# Mutations in a nanobody designed against a MoaD/ThiS family protein

Target, a MoaD/ThiS family protein from Candidatus Lokiarchaeota (possibly a single domain of it): MKEMNSITIELRIFANLRDILGFKITKLDITKGSTIRDLLFYIRDNFSAGADFIQNVLDSTGEKMLPYVKILINGRILMGSNLLKTEINEENSVIAIFPPVGGG

Starting nanobody (VHH), numbered sequentially along the chain: QVQLAETGGGLVQPGGARTLSCAASESLDNLIFAGWYRQAPGKPRELVAEILRSGVTRYGDSLKGRFTISRDNAANTVNLQMNNLAPEDTALYYCNAVFQIEGDLDEYWGQGTQVTVSS

All structures and binding effects described here were computed, and none was measured.

## Candidate 1: F33N

The mutation F33N in CDR1 scored far below the starting design. The nanobody's Phe33 had rested against the target's Lys70, Ile77 and Phe98, and with asparagine in its place the complex could not be modelled with confidence. A small polar amide probably could not replace a ring that covered two hydrophobic side chains and the aliphatic stem of a lysine. The mutation was dropped.

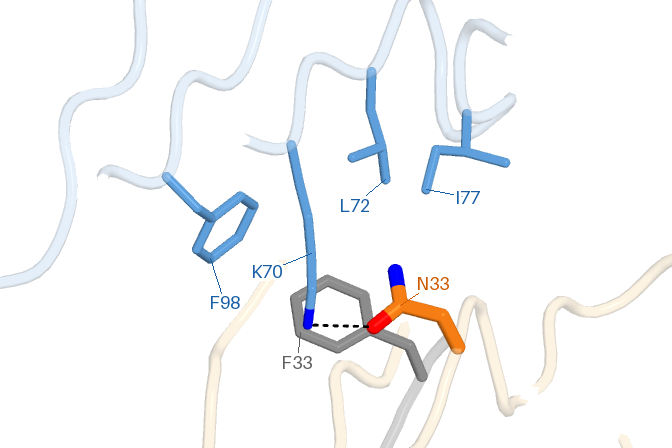
F33N beside target Lys70, Leu72, Ile77 and Phe98, with the old side chain in gray, the new one in orange and the target's residues in blue. Only one of the repeated predictions is pictured each time, with dashes for its possible hydrogen bonds; the text goes by what most predictions agree on, which may be fewer bonds.

## Candidate 2: I32R and G103S

Combining I32R in CDR1 with G103S in CDR3 was predicted to be helpful. The nanobody's Ile32 had only grazed target Leu72, Gly75 and Ile77, whereas Arg32 packed against Leu72 and Gly75 and formed a hydrogen bond with the Gly75 backbone. Arginine can do both because its long aliphatic stem ends in a polar group.

In CDR3, Ser103 kept the backbone hydrogen bond that glycine had made to target Arg12, and nearby Leu105 gained a contact with target Phe98. Neither mutation was tested alone, so the credit could not be divided. Both were carried forward in what became the best design so far.

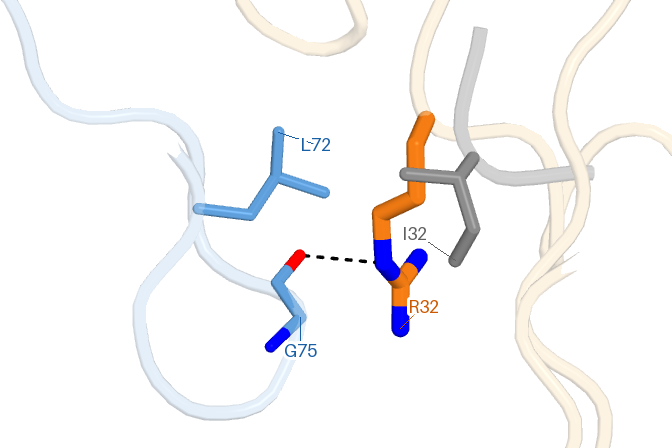
I32R with target Leu72 and Gly75.

## Candidate 3: F33L and Y59K

A candidate carrying F33L in CDR1 and Y59K in CDR2 scored far below the best design so far. No reliable binding arrangement emerged to preserve either the packing of Phe33 on target Lys70, Ile77 and Phe98 or the backbone hydrogen bond from the nanobody's Tyr59 to target Tyr68. Leucine is hydrophobic but lacks the broad face of a ring, while lysine could in principle make the same backbone bond but might disturb its surroundings. Either mutation could have been responsible, and neither was kept.

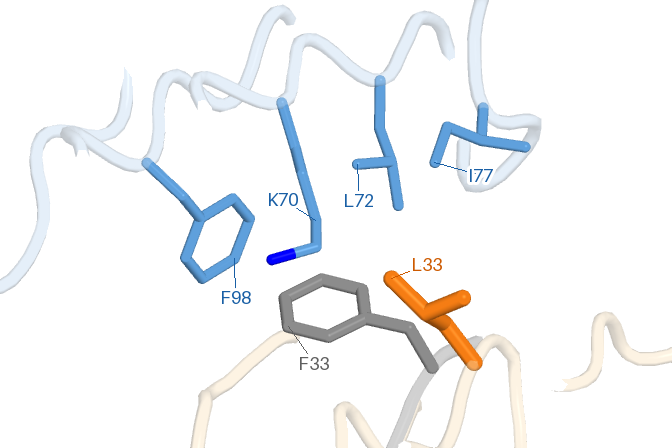
F33L among target Lys70, Leu72, Ile77 and Phe98.

## Candidate 4: Q100S and S103Y

Two CDR3 mutations, Q100S and S103Y, were together predicted to be very harmful. The nanobody's Gln100 had made only a glancing contact with target Gly75, and Ser103 had bonded to target Arg12 through its backbone. After the change, the nanobody's placement was uncertain. A bulky tyrosine may have distorted a turn that had accommodated glycine and serine, although an effect of shortening residue 100 could not be excluded. The pair was discarded.

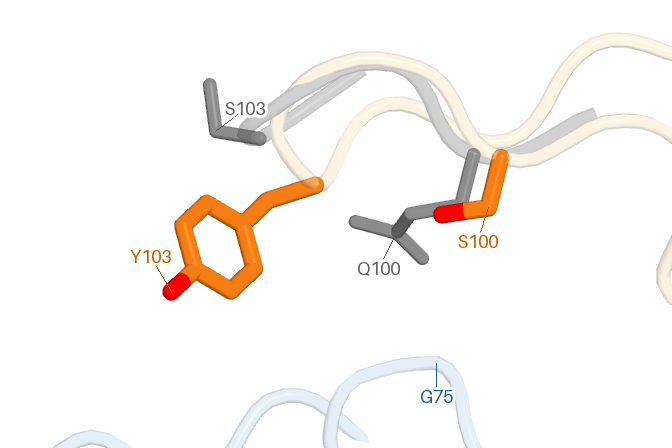
S103Y and Q100S, shown with target Gly75.

## Candidate 5: V98L

With V98L in CDR3, the design scored far below the best design so far. The nanobody's Val98 had packed against the target's Phe98, and the leucine variant gave no dependable model of the complex. Since both side chains are hydrophobic, shape was the likelier cause: leucine reaches farther and branches later, and may have crowded a close fit. Valine was retained.

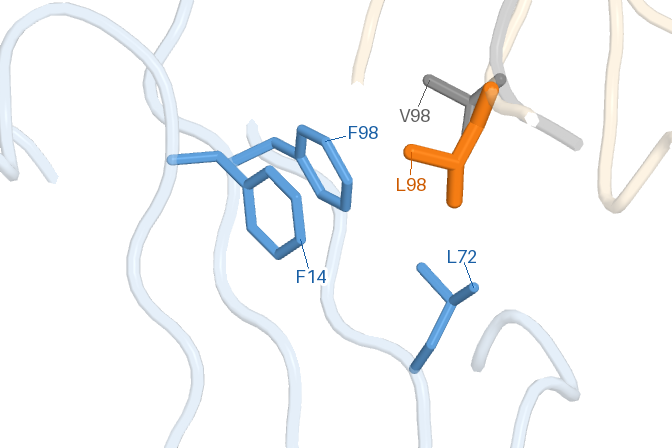
V98L near target Phe14, Leu72 and Phe98.

## Candidate 6: L105D

The CDR3 mutation L105D was predicted to be strongly harmful. The nanobody's Leu105 had sat on a hydrophobic patch formed by Phe14, Leu72 and Phe98 of the target's strands. With aspartate there, the complex was no longer confidently predicted. The mutation presumably removed nonpolar packing and also placed a charge where shedding its water would be costly. It was not adopted.

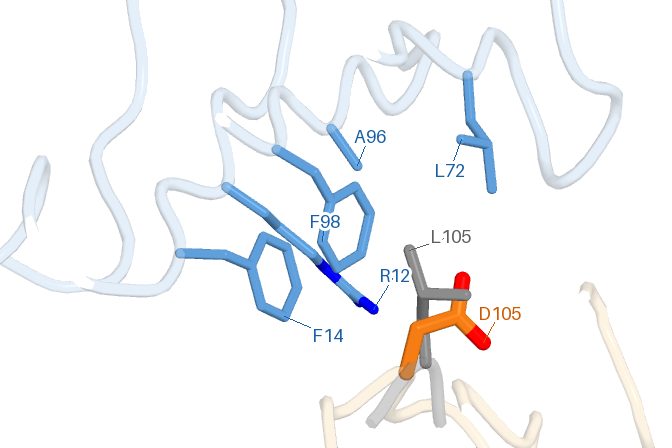
L105D with target Arg12, Phe14, Leu72, Ala96 and Phe98.

## Candidate 7: D104N

D104N, also in CDR3, was predicted to be harmless, scoring about level with the best design so far. Neither aspartate nor asparagine at this position made a lasting contact with the target. The negative charge therefore seemed to matter little, even between two nanobody residues that did engage the target. With no gain from the change, Asp104 stayed.

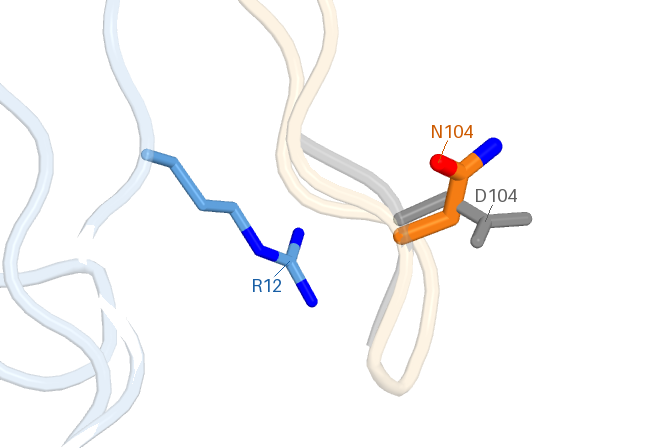
D104N and target Arg12.

## Candidate 8: F33W

Enlarging the CDR1 ring through F33W gave a candidate that scored far below the best design so far. The contacts of Phe33 with target Lys70, Ile77 and Phe98 gave way to an unreliable model. Tryptophan is aromatic and largely nonpolar, so those properties alone were evidently insufficient. Together with the asparagine result, this suggested a site sensitive to size and shape as well as polarity. The mutation was set aside.

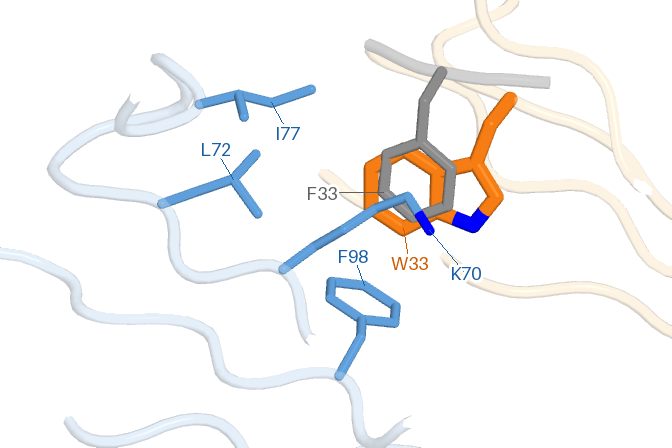
F33W against target Lys70, Leu72, Ile77 and Phe98.

## Candidate 9: F33S and Y59R

The pairing of F33S in CDR1 with Y59R in CDR2 was predicted to be very harmful. Phe33 had covered target Lys70, Ile77 and Phe98, and Tyr59 had made a backbone hydrogen bond to target Tyr68, but the variant could not be placed on the target with confidence. Serine would leave most of the ring's space empty, a plausible cause given the other results at position 33. The effect of Y59R was not isolated, and both mutations were dropped.

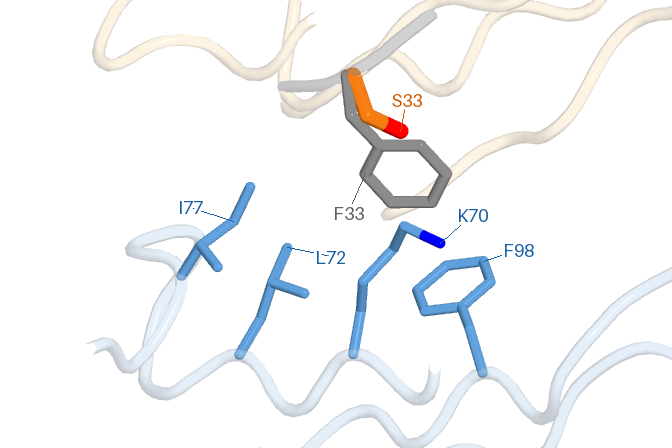
F33S, laid onto the earlier design's pose, with target Lys70, Leu72, Ile77 and Phe98.

## Candidate 10: R58N

R58N in CDR2 scored above the best design so far. The nanobody's residue 58 packed against target Tyr68 both as arginine and as asparagine, so the contacts did not explain the gain. Removing a positive charge near a target surface bearing several basic residues may have contributed. The mutation was carried forward alongside I32R and G103S.

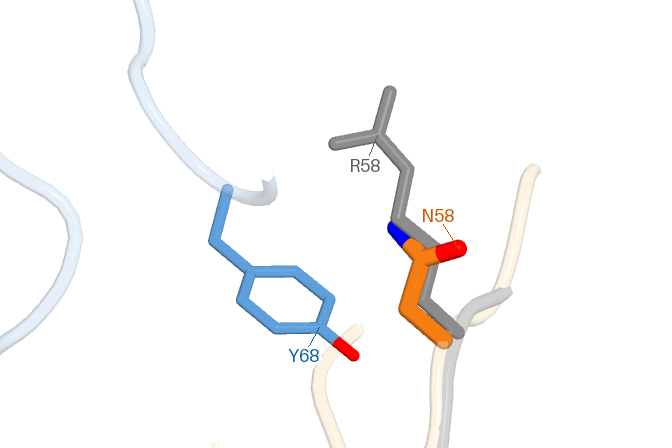
R58N next to target Tyr68.

## Candidate 11: L52F and S54G

Made together in CDR2, L52F and S54G were predicted to be harmless but no improvement. The nanobody's Leu52 had packed on target Ile77 and Met79, and phenylalanine kept these contacts while also reaching Lys70. Ser54 had brushed target Met79, whereas glycine made no persistent contact. Position 52 thus appeared to have room for a larger hydrophobic group, although a small gain and a small loss could have cancelled. The best design so far was unchanged.

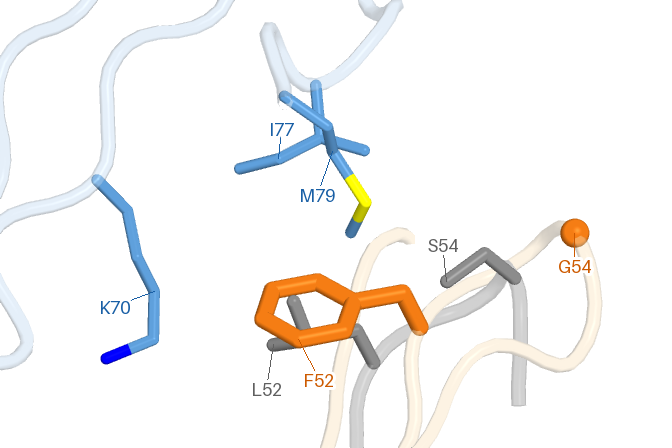
L52F and S54G with target Lys70, Ile77 and Met79.

## Candidate 12: E102R

The charge reversal E102R in CDR3 scored about the same as the best design so far. The nanobody's residue 102 had no stable contact with the target before or after the mutation. It probably faced solvent, where either charge can remain hydrated. Glutamate was kept.

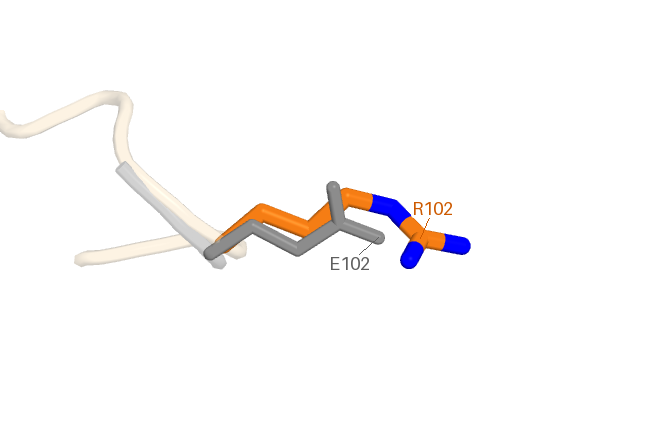
E102R, with no target residue close enough to be drawn.

## Candidate 13: L52P and L105W

L52P in CDR2, combined with L105W in CDR3, was predicted to be severely harmful. Leu52 had contacted target Ile77 and Met79, and Leu105 had contacted target Phe14, Leu72 and Phe98. Replacing both left the binding mode unresolved. Proline restricts the backbone and may have deformed CDR2, while tryptophan may have been too large for the leucine's site. The two effects could not be separated, and both leucines remained.

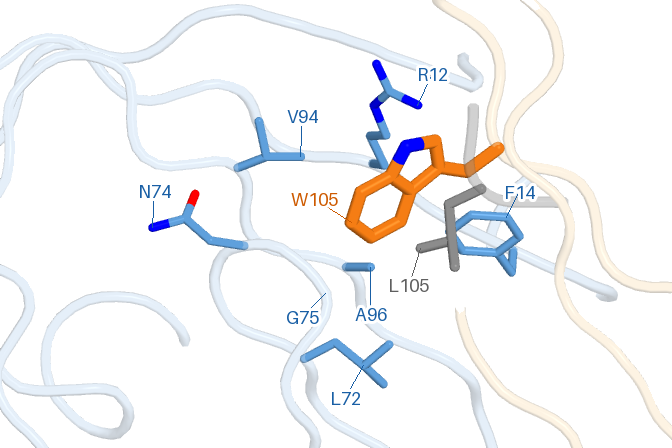
L105W amid target residues including Arg12, Phe14, Leu72 and Ala96.

## Candidate 14: F33H and V56F

Introducing F33H in CDR1 and V56F in CDR2 produced a candidate that scored far below the best design so far. Phe33 had lain against target Lys70, Ile77 and Phe98, and Val56 against target Met79, but no trustworthy complex was obtained for the variant. Histidine's smaller, more polar ring probably fitted this site poorly, in line with the other replacements of Phe33. Added bulk at position 56 may also have interfered. Neither mutation was retained.

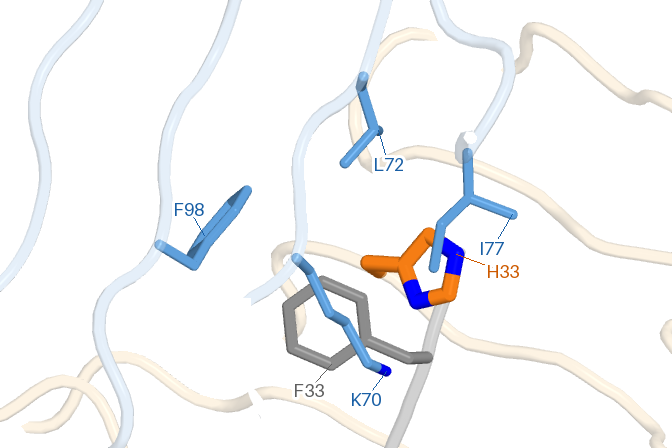
F33H facing target Lys70, Leu72, Ile77 and Phe98.

## Candidate 15: R53D

The CDR2 mutation R53D was predicted to be helpful. The nanobody's Arg53 had made only slight contact with target Ile77, whereas Asp53 formed a salt bridge with target Arg76. The gain most likely came from exchanging a positive charge near that arginine for a complementary negative one. R53D joined the earlier retained mutations in the best design so far.

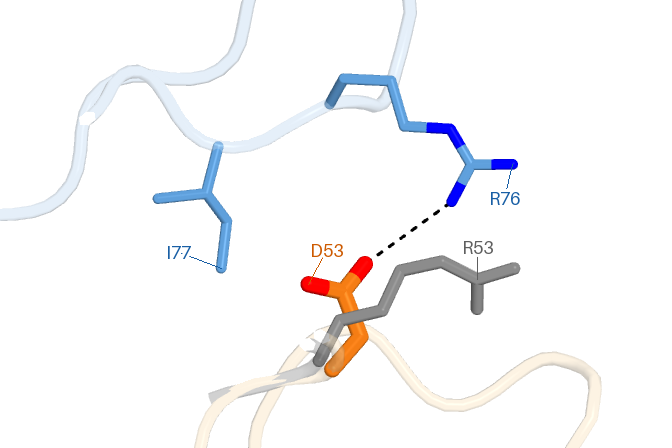
R53D with target Arg76 and Ile77.

## Candidate 16: E50R

Reversing another CDR2 charge with E50R gave a design that scored far below the best design so far. The nanobody's Glu50 had formed a salt bridge with target Lys70, and the arginine variant had no well-defined position on the target. Losing that charge pair was the likely cause, perhaps compounded by repulsion between arginine and lysine. The mutation was rejected.

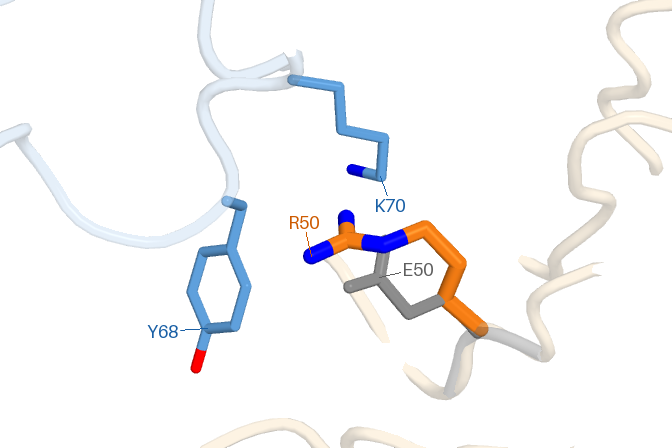
E50R, laid onto the earlier design's pose, beside target Tyr68 and Lys70.

## Candidate 17: E50T

E50T, at the same CDR2 position, was predicted to be very harmful. Threonine is short and uncharged, so it could not reproduce the salt bridge to target Lys70, and the modelled complex was again unreliable. Because threonine introduced no like charge, repulsion could not account for both results at this position. The lysine appeared to need its acidic partner, and Glu50 was kept.

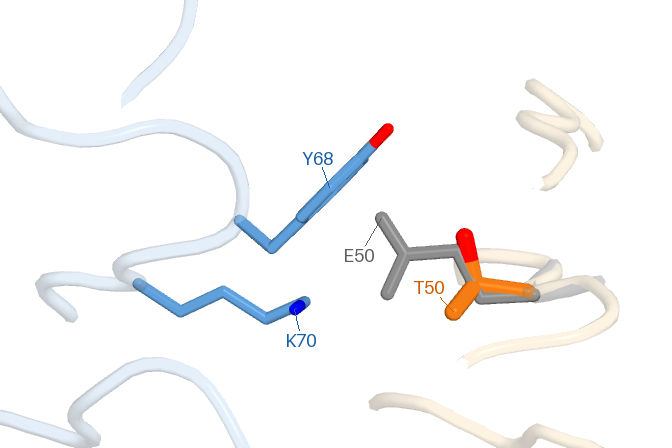
E50T, superimposed on the earlier design's pose, with target Tyr68 and Lys70.

## The final design

The best design overall was candidate 15, carrying I32R, R53D, R58N and G103S. It scored far above the starting design, and its interface was predicted with confidence.

Final sequence: QVQLAETGGGLVQPGGARTLSCAASESLDNLRFAGWYRQAPGKPRELVAEILDSGVTNYGDSLKGRFTISRDNAANTVNLQMNNLAPEDTALYYCNAVFQIESDLDEYWGQGTQVTVSS

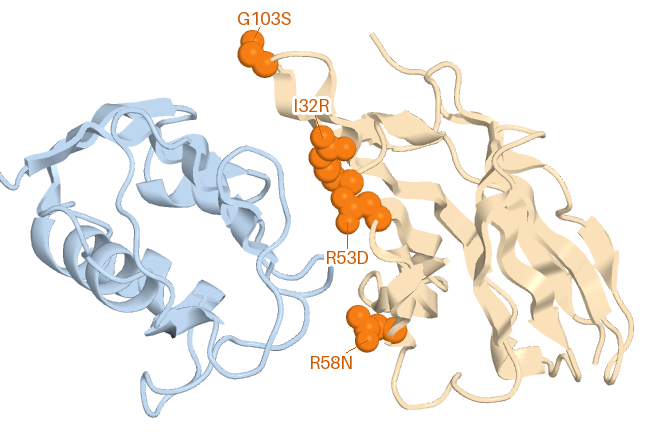
The whole final complex, with the target in pale blue, the nanobody in pale orange and the side chains that differ from the start as orange spheres.

## What the predictions favored against this target

The predictions favored closely fitted hydrophobic side chains over the target's Phe14, Leu72, Ile77 and Phe98. On the nanobody these were Phe33, Val98 and Leu105. Every candidate that altered one of them scored far lower, including the single mutations F33W and V98L, so extra hydrophobic bulk was no substitute for shape. Leu52 and Val56 extended the packing to target Met79, and position 52 also tolerated phenylalanine when paired with S54G.

The target's basic residues favored acidic partners, with nanobody Glu50 opposite Lys70 and Asp53 opposite Arg76. Nanobody Arg32 packed on target Leu72 and bonded to the Gly75 backbone, although it lay near the like charge of Arg76 and its benefit was never separated from that of G103S. A small residue at nanobody position 103 was compatible with the backbone bond to target Arg12, and asparagine was preferred to arginine at position 58 for reasons that remained unclear.

Framework contacts, which no candidate tested, completed the modelled interface. Leu47 packed on target Tyr68, Tyr37 and Trp109 packed on target Val101, and Arg45 made a backbone hydrogen bond with target Gly103. Nanobody positions 102 and 104 were indifferent to the charge changes tried. The predictions argued most clearly against resizing the central hydrophobic side chains, placing polar or charged groups on the hydrophobic patch, and leaving target Lys70 without an acidic partner.